An aspartate ringed by positively charged antibody side chains marks the site in question on IP18436p, a fruit fly protein. Every structure and every effect on binding described here comes from computation, with none measured at the bench.

The target: MTFYLEHVLTGDRINLNEGIQILGRHSSCTWVLKYDYMSRYHALIHVNQGDIFIKEMETNNGIFLNYWPTRIGSSWCEVNVGDVLYFGVQLGIEHDGEIPNTFGIFTVKSSG

The starting antibody Fv: VH: QVQLVQSGAEVKKPGASVKVSCKASGYNFYRQSIHWVRQAPGQGLEWMGRIKFYPDNAKYAPRLQDRVTMTRDTSTSTVYMELSSLRSEDTAVYYCARLGLSRPELPDYWGQGTTVTVSS VL: DVVMTQSPLSLPVTLGQPASISCKSSQSVDDIYFPNELNWFQQRPGQSPRRLIYETSNRVSGVPDRFSGSGSGTDFTLKISRVEAEDVGVYYCMQRTPTGFTFGQGTRLEIK

In silico complex, binder last:
């Protein structure tokens, strides 16, 4: 069983390996992601034997899970296959056009 | 809004197995883990394991992993916990719970508990 | 294996007075593969447990402000600033571990 994040528009994949991973714009991150509104050190992800947890690191724009109206914050939140993560952006803010492919919006997926 | 309703009390003999059901209603059952916690008479809480629905993924407490099996039926929104090779020390109230792990600031939800008595 | 040890095991308190419950982890946060997620639960007589505190010090929605949590490393504390009759019950700390969860043995709070 392997987990990954898949970008909802481009299909780009980010493997979620066992252990801790840092996502952000900074070159020292485990995954260097340059989507709009992403912070230098945006997210911390922990994969442990089939469990996936995420929390915000140093971000003003936050992370949003599915359709929840509030950011997930700095507490560890469990995510599951099929969940949608919004890095630095929130669906439901007035956005009259198509969602830009430069927004960090990913579905949690598995293969195995 | 969310409810977890468990099957009724069971009386078993040593060496038998018991299978307790936990039916979820309300919302979003399919993506969230269901945990099982037991409590022997006069004792504290013991975590037994959890099951996910997608993918079908169970994790068990190391002490119990040889005897516990958790399964699910997505068509009925029901999970099952089966404990085999029962002993008198397995006498307990068995709870299913949806712990608020996706949004930890929100309340968790617990079933009403199922009493399992193991006696000769 | 992580062991959580609570003290005291029995805590008689006069109504309106403060109460303090200690929980000690056998392993520090530096030795645990999974980040520390210390929770506190309450179980009223004849009822299922409910979670009061997540991530050491954060109250679950709907939990009264008289409950507070603190601590770090291996030492954690639940405080009730003014005990009310409805607070009678057993209190458990719980820590997430790489293999699952571990509860403390419980502290019975009674009105004297």
């Amino acid at each position: 069983m392997t987990f990954y994040l898949e970008h909802v528009l481009t299909g780009d994949r980010i493997n979620l390996n066992e252990g801790i991973q840092i996502l952000g714009r900074h070159s020292s991150c485990t995954w260097v992601l340059k989507y709009d509104y992403m912070s230098r050190y945006h997210a911390l992800i922990h994969v442990n034997q089939g469990d996936i947890f995420i929390k915000e690191m140093e971000t003003n724009n936050g992370i949003f899970l599915n359709y929840w109206p509030t950011r997930i914050g700095s507490s560890w939140c469990e995510v599951n296959v099929g969940d949608v993560l919004y890095f630095g952006v929130q669906l439901g803010i007035e956005h009259d056009g198509e969602i830009p492919n430069t927004f960090g919006i990913f579905t949690v997926k598995s293969s195995g | 809004q969310v409810q977890l309703v468990q099957s009724g009390a069971e009386v078993k003999k040593p060496g038998a197995s018991v299978k307790v059901s936990c039916k979820a209603s309300g919302y979003n059952f399919y993506r969230q883990s269901i945990h099982w916690v037991r409590q022997a008479p006069g004792q504290g809480l013991e975590w037994m394991g959890r099951i996910k629905f997608y993918p079908d993924n169970a994790k068990y407490a190391p002490r119990l992993q040889d005897r516990v099996t958790m399964t699910r039926d997505t068509s009925t929104s029901t999970v099952y916990m089966e404990l085999s090779s029962l002993r008198s020390e397995d006498t307990a109230v068995y709870y299913c719970a949806r712990l608020g792990l996706s949004r930890p600031e929100l309340p968790d939800y617990w079933g009403q508990g199922t009493t399992v008595t193991v006696s000769s | 294996d992580v062991v959580m040890t609570q003290s005291p095991l029995s805590l008689p308190v006069t109504l309106g007075q403060p109460a303090s419950i200690s929980c000690k982890s056998s392993q520090s946060v530096d030795d645990i593969y999974f980040p520390n997620e210390l929770n506190w639960f309450q179980q009223r007589p004849g009822q299922s447990p409910r979670r009061l505190i997540y991530e050491t010090s954060n109250r679950v929605s709907g939990v009264p402000d008289r409950f507070s949590g603190s601590g770090s490393g291996t030492d954690f504390t639940l405080k009730i600033s003014r005990v009310e009759a409805e607070d009678v019950g057993v209190y458990y700390c719980m820590q997430r571990t790489p293999t699952g969860f571990t509860f403390g043995q419980g502290t019975r709070l009674e009105i004297k």

Heavy and light chain residues carry the prefixes H: and L:, target residues carry none, and numbering runs sequentially along each chain. That aspartate is Asp51, and its salt bridge partners are H:Arg50, H:Lys52 and H:Lys59 in CDR-H2. Each round mutates the working design, the best so far.

Introduced into the starting antibody, H:Arg103→Val + L:Tyr54→Leu is a large setback for predicted binding. The CDR-H3 arginine lies against Trp68 and hydrogen-bonds to Thr70 and the Arg71 backbone, while the framework tyrosine rests on Ser75. Valine lacks arginine's reach and polar tip, but the variant cannot be placed reliably on the target, and either mutation could be responsible.

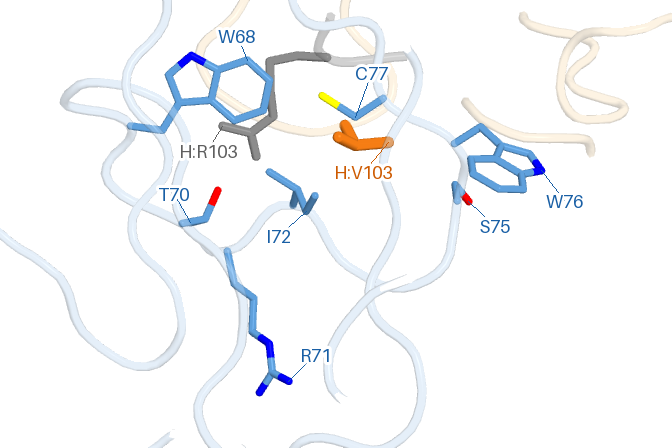
H:Arg103→Val, old side chain gray and new orange, with target residues including Trp68, Thr70 and Arg71 in blue. In every panel, a dashed line is a polar contact in that particular model; some don't hold up in repeat predictions, and the text doesn't count them.

Next, H:Ser102→Asn + L:Pro98→Leu versus the working design: the variant is predicted to bind tighter. Asparagine keeps serine's hydrogen bond to the Glu78 backbone, adds one to Asp83 and meets Leu65. In CDR-L3, proline only grazes Asn48 and Gln49, whereas leucine settles against His46 and Asn48. Extra reach may help at either position, and both mutations are carried forward.

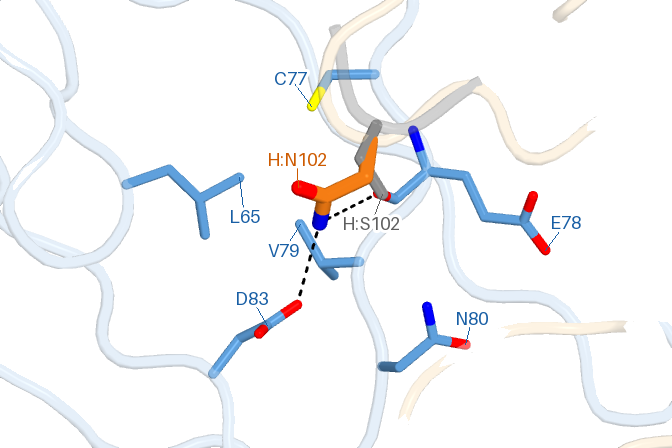
H:Ser102→Asn beside Leu65, Glu78 and Asp83.

For L:Ile32→Pro, the predicted outcome is essentially unchanged affinity. Either residue at this CDR-L1 position hydrogen-bonds to Lys55 through its own backbone, suggesting that the side chain matters little. Isoleucine stays.

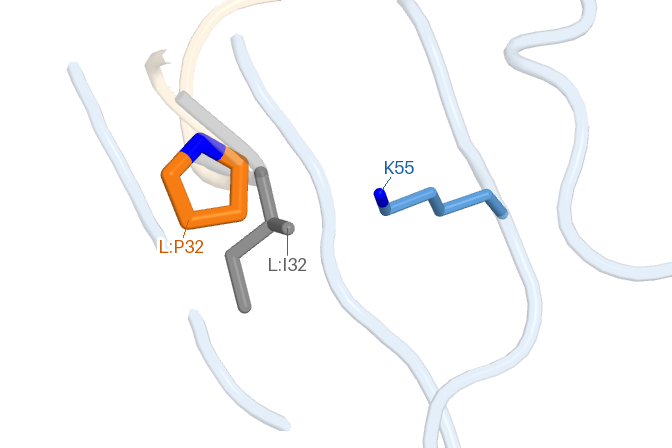
L:Ile32→Pro beside Lys55.

H:Arg50→Gln + H:Pro55→Ile appears to impair modelled binding severely. Neutral glutamine gives up arginine's salt bridge to Asp51 and its hydrogen bond to the Gln49 backbone. Proline fits against Met1, Phe3 and Val81, of which isoleucine retains only Met1. The antibody also shifts on the target, and this round cannot apportion the damage.

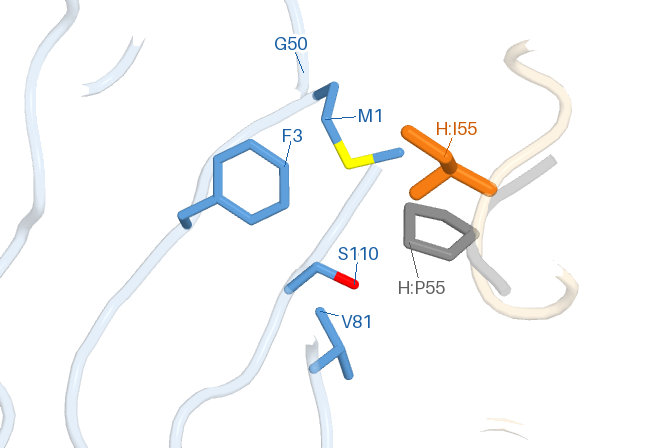
H:Pro55→Ile with Met1, Phe3 and Val81.

Introduced alone, H:Pro55→Asn is a major setback for predicted binding. Asparagine likewise keeps Met1 but loses Phe3 and Val81. Since even nonpolar isoleucine misses those contacts, this greasy patch probably favors the shape of proline's ring, or the turn it imposes on CDR-H2.

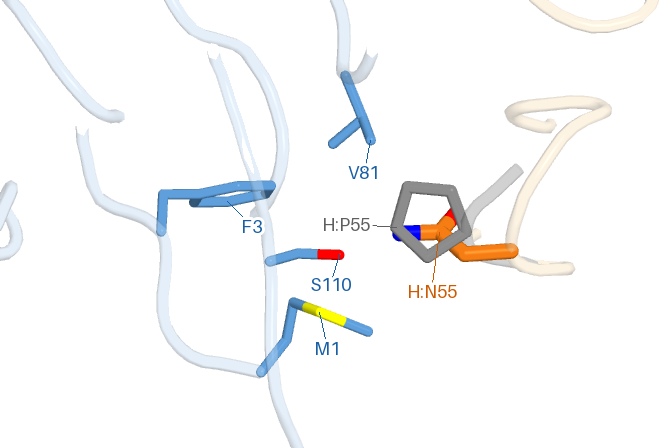
H:Pro55→Asn with Met1, Phe3 and Val81.

Set against the working design, H:Pro104→Phe + L:Phe34→Ile is expected to bind tighter. Proline has no lasting contact here, whereas phenylalanine lays its ring against Trp68 and Pro69, natural partners for an aromatic group. Isoleucine gives up packing against His46 but preserves the backbone hydrogen bond to Trp76. The new CDR-H3 packing is a plausible cause, though it is not tested alone. Both mutations are kept.

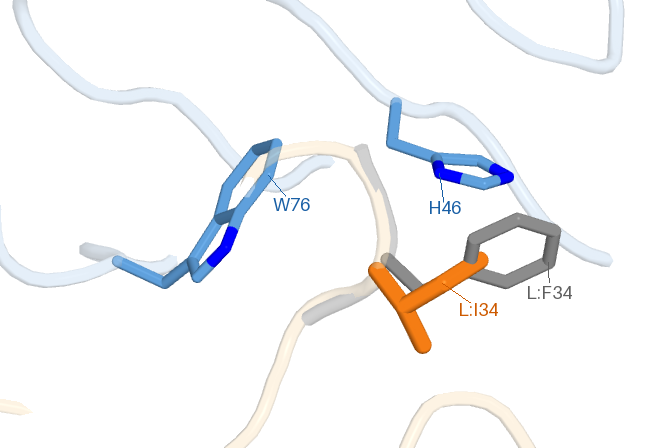
L:Phe34→Ile near His46 and Trp76.

For H:Lys52→Ser + H:Arg103→Asn, the prediction is a large loss of affinity. The lysine bridges Asp51 and Glu78 and hydrogen-bonds to Asn80 and the Gly50 backbone, while the arginine holds Trp68, Thr70 and Arg71. No dependable bound arrangement emerges for the variant. Short, neutral side chains presumably cannot stand in for one or both of these long, charged ones.

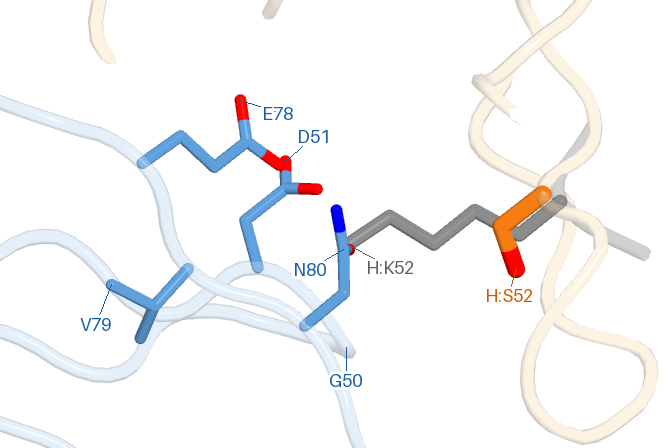
H:Lys52→Ser, overlaid on the working design's pose, with Asp51, Glu78 and Asn80.

H:Arg31→Tyr + L:Pro35→Val appears to weaken computed binding. In CDR-H1, tyrosine trades a salt bridge with Asp83 and hydrogen bonds to Glu78 and Asn80 for contact with Val81. Valine still meets Phe53 and Trp76 but loses proline's contact with His46, and neighboring L:Tyr33 loses its backbone hydrogen bond to that histidine. Either set of losses could explain the decline.

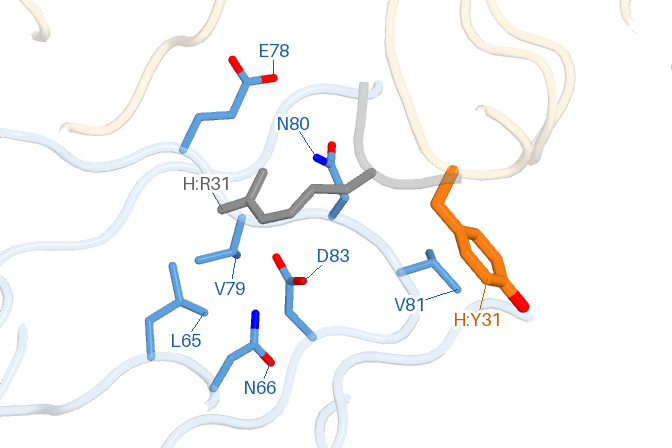
H:Arg31→Tyr among Glu78, Asn80, Val81 and Asp83.

Brought into the working design, H:Arg103→Lys + L:Tyr33→Asp is a setback for predicted binding. Lysine keeps the charge but merely brushes Thr70, without arginine's packing or hydrogen bonds. Aspartate preserves the backbone bond to His46 yet abandons Ile20 and Leu44, nonpolar residues better suited to tyrosine's ring than to a carboxylate.

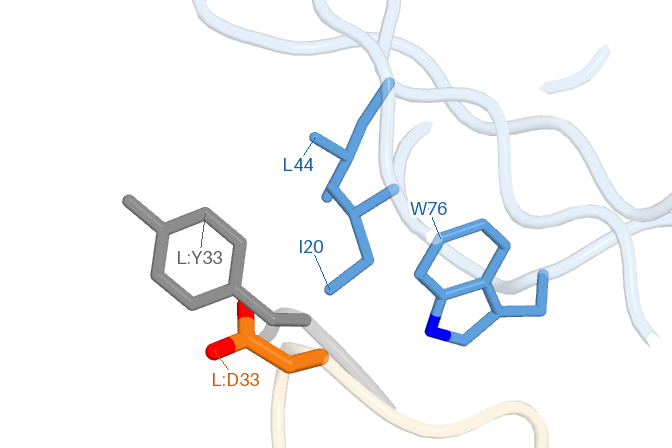
L:Tyr33→Asp with Ile20, Leu44 and Trp76.

Now L:Ile32→Gln versus the working design: they are predicted to bind about equally. The backbone hydrogen bond to Lys55 survives with a polar side chain too, and the mutation is not adopted.

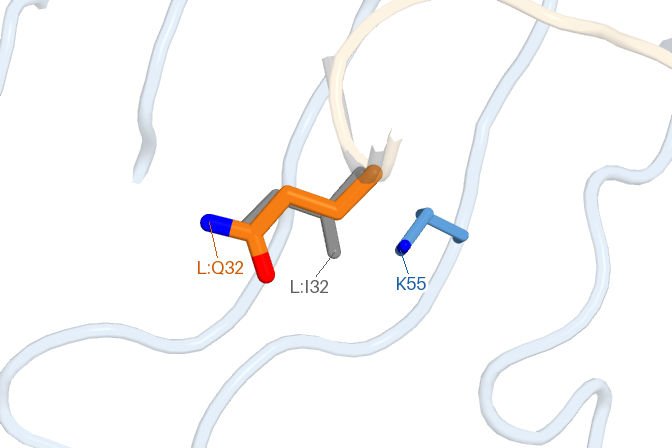
L:Ile32→Gln beside Lys55.

For H:Arg103→Lys + H:Glu105→Ile, the computed outcome is little change in affinity. Lysine replaces arginine's contacts with a hydrogen bond to the Ile72 backbone, and neither residue at H:105 steadily touches the target. Lysine's acceptability here hints that losing L:Tyr33 is the costly part of the earlier pairing, although the isoleucine could be compensating. Neither mutation is kept.

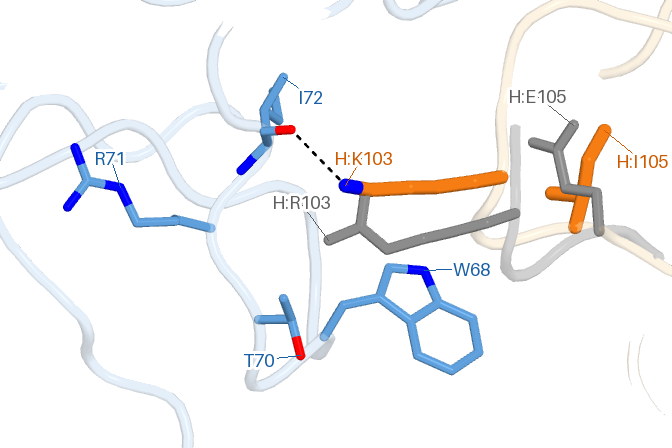
H:Arg103→Lys + H:Glu105→Ile near Trp68, Thr70, Arg71 and Ile72.

H:Leu101→Thr appears to have no real effect on modelled binding. Threonine leans on Glu78 as leucine does, so a large hydrophobic side chain seems unnecessary here. Adjacent H:Asn102 loses its hydrogen bond to the Glu78 backbone at no evident cost, and the working design stands.

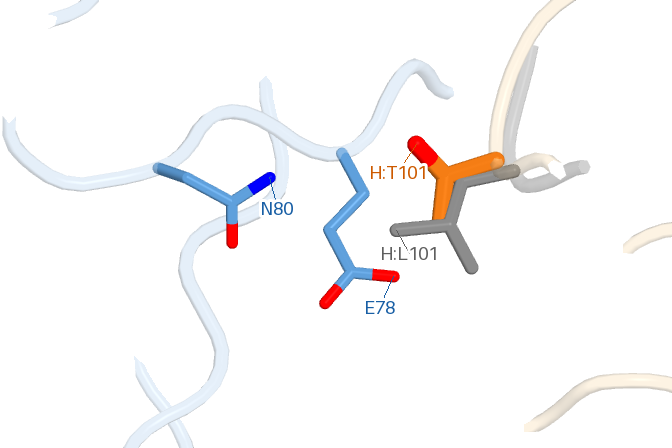
H:Leu101→Thr with Glu78 and Asn80.

Introduced into this binder, L:Ile32→Asp is a neutral change for predicted binding and is set aside. Aspartate adds a salt bridge with Lys55 to the existing backbone bond. The attraction may only repay the cost of drawing both charges away from water.

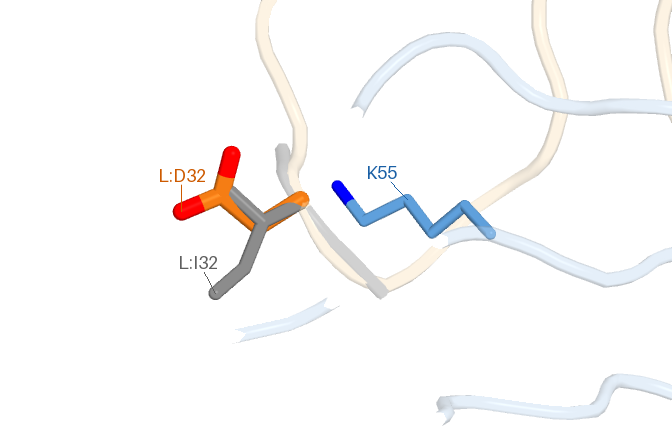
L:Ile32→Asp beside Lys55.

Compared with the working design, H:Leu101→Pro is predicted to bind tighter. Proline touches Glu78 just as leucine and threonine do, but H:Asn102 now also nestles against Glu78, and H:Arg31 against Gly82. The ring restricts the backbone and may hold CDR-H3 in a shape that suits the site. This mutation is carried forward.

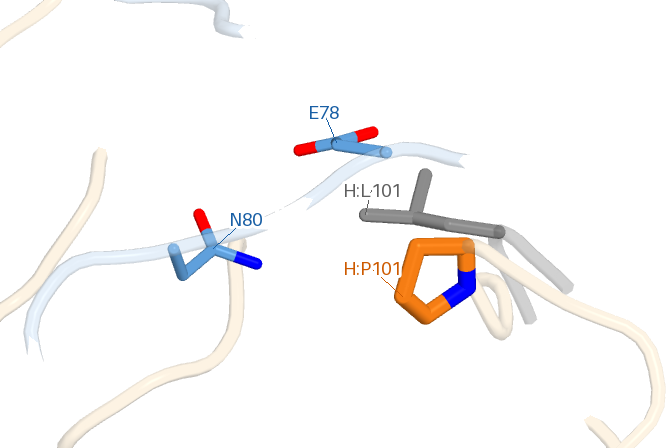
H:Leu101→Pro with Glu78 and Asn80.

For H:Asn57→Gly + H:Phe104→Tyr, the predicted outcome is a loss of affinity. Glycine removes only a faint touch on Gln49 and Gly50, while tyrosine keeps Trp68 and Pro69 and adds a hydrogen bond to Thr70. Although H:Asn102 loses its packing against Glu78, the contacts do not clearly explain the result. Glycine might loosen CDR-H2.

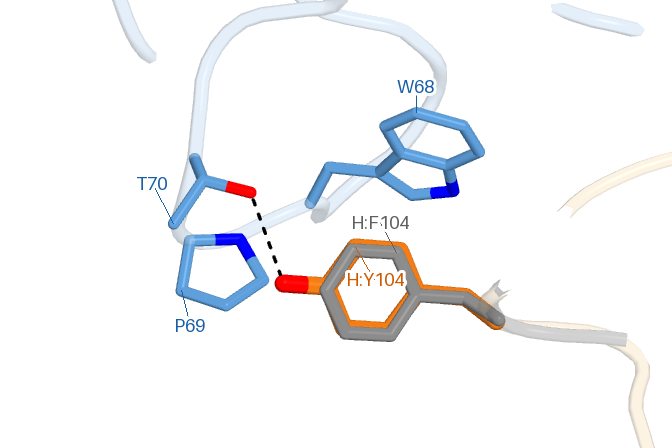
H:Phe104→Tyr with Trp68, Pro69 and Thr70.

The best design overall carries H:Leu101→Pro + H:Ser102→Asn + H:Pro104→Phe + L:Phe34→Ile + L:Pro98→Leu. It is predicted to bind far better than the starting antibody, with a confidently modelled interface.

Its sequence: VH: QVQLVQSGAEVKKPGASVKVSCKASGYNFYRQSIHWVRQAPGQGLEWMGRIKFYPDNAKYAPRLQDRVTMTRDTSTSTVYMELSSLRSEDTAVYYCARLGPNRFELPDYWGQGTTVTVSS VL: DVVMTQSPLSLPVTLGQPASISCKSSQSVDDIYIPNELNWFQQRPGQSPRRLIYETSNRVSGVPDRFSGSGSGTDFTLKISRVEAEDVGVYYCMQRTLTGFTFGQGTRLEIK

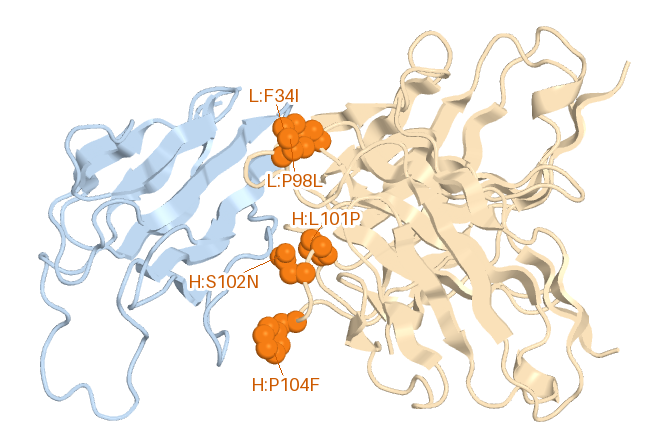
The whole final complex, target pale blue and antibody pale orange, with side chains that differ from the start as orange spheres.

Against this target, the predictions favor long, positive side chains around Asp51 and Glu78, supplied by H:Arg50, H:Lys52, H:Lys59 and L:Arg96. They also favor snug nonpolar cover nearby: H:Pro55 on Met1, Phe3 and Val81, L:Tyr33 on Ile20 and Leu44, and L:Pro35 and L:Leu98 around His46 and Phe53. In CDR-H3, the preferred pattern is rigid H:Pro101 and hydrogen-bonding H:Asn102 at Glu78, followed by positive H:Arg103 and aromatic H:Phe104 at Trp68. The evidence is cleanest for H:Pro55 and H:Pro101, since the other preferences rest on paired mutations or on contacts alone.

The predictions argue against replacing H:Pro55, removing the charge at H:31, H:50, H:52 or H:103, or putting an acid at L:33. They show no benefit from varying L:32, where the backbone makes the lasting contact and even an added salt bridge leaves expected affinity about the same.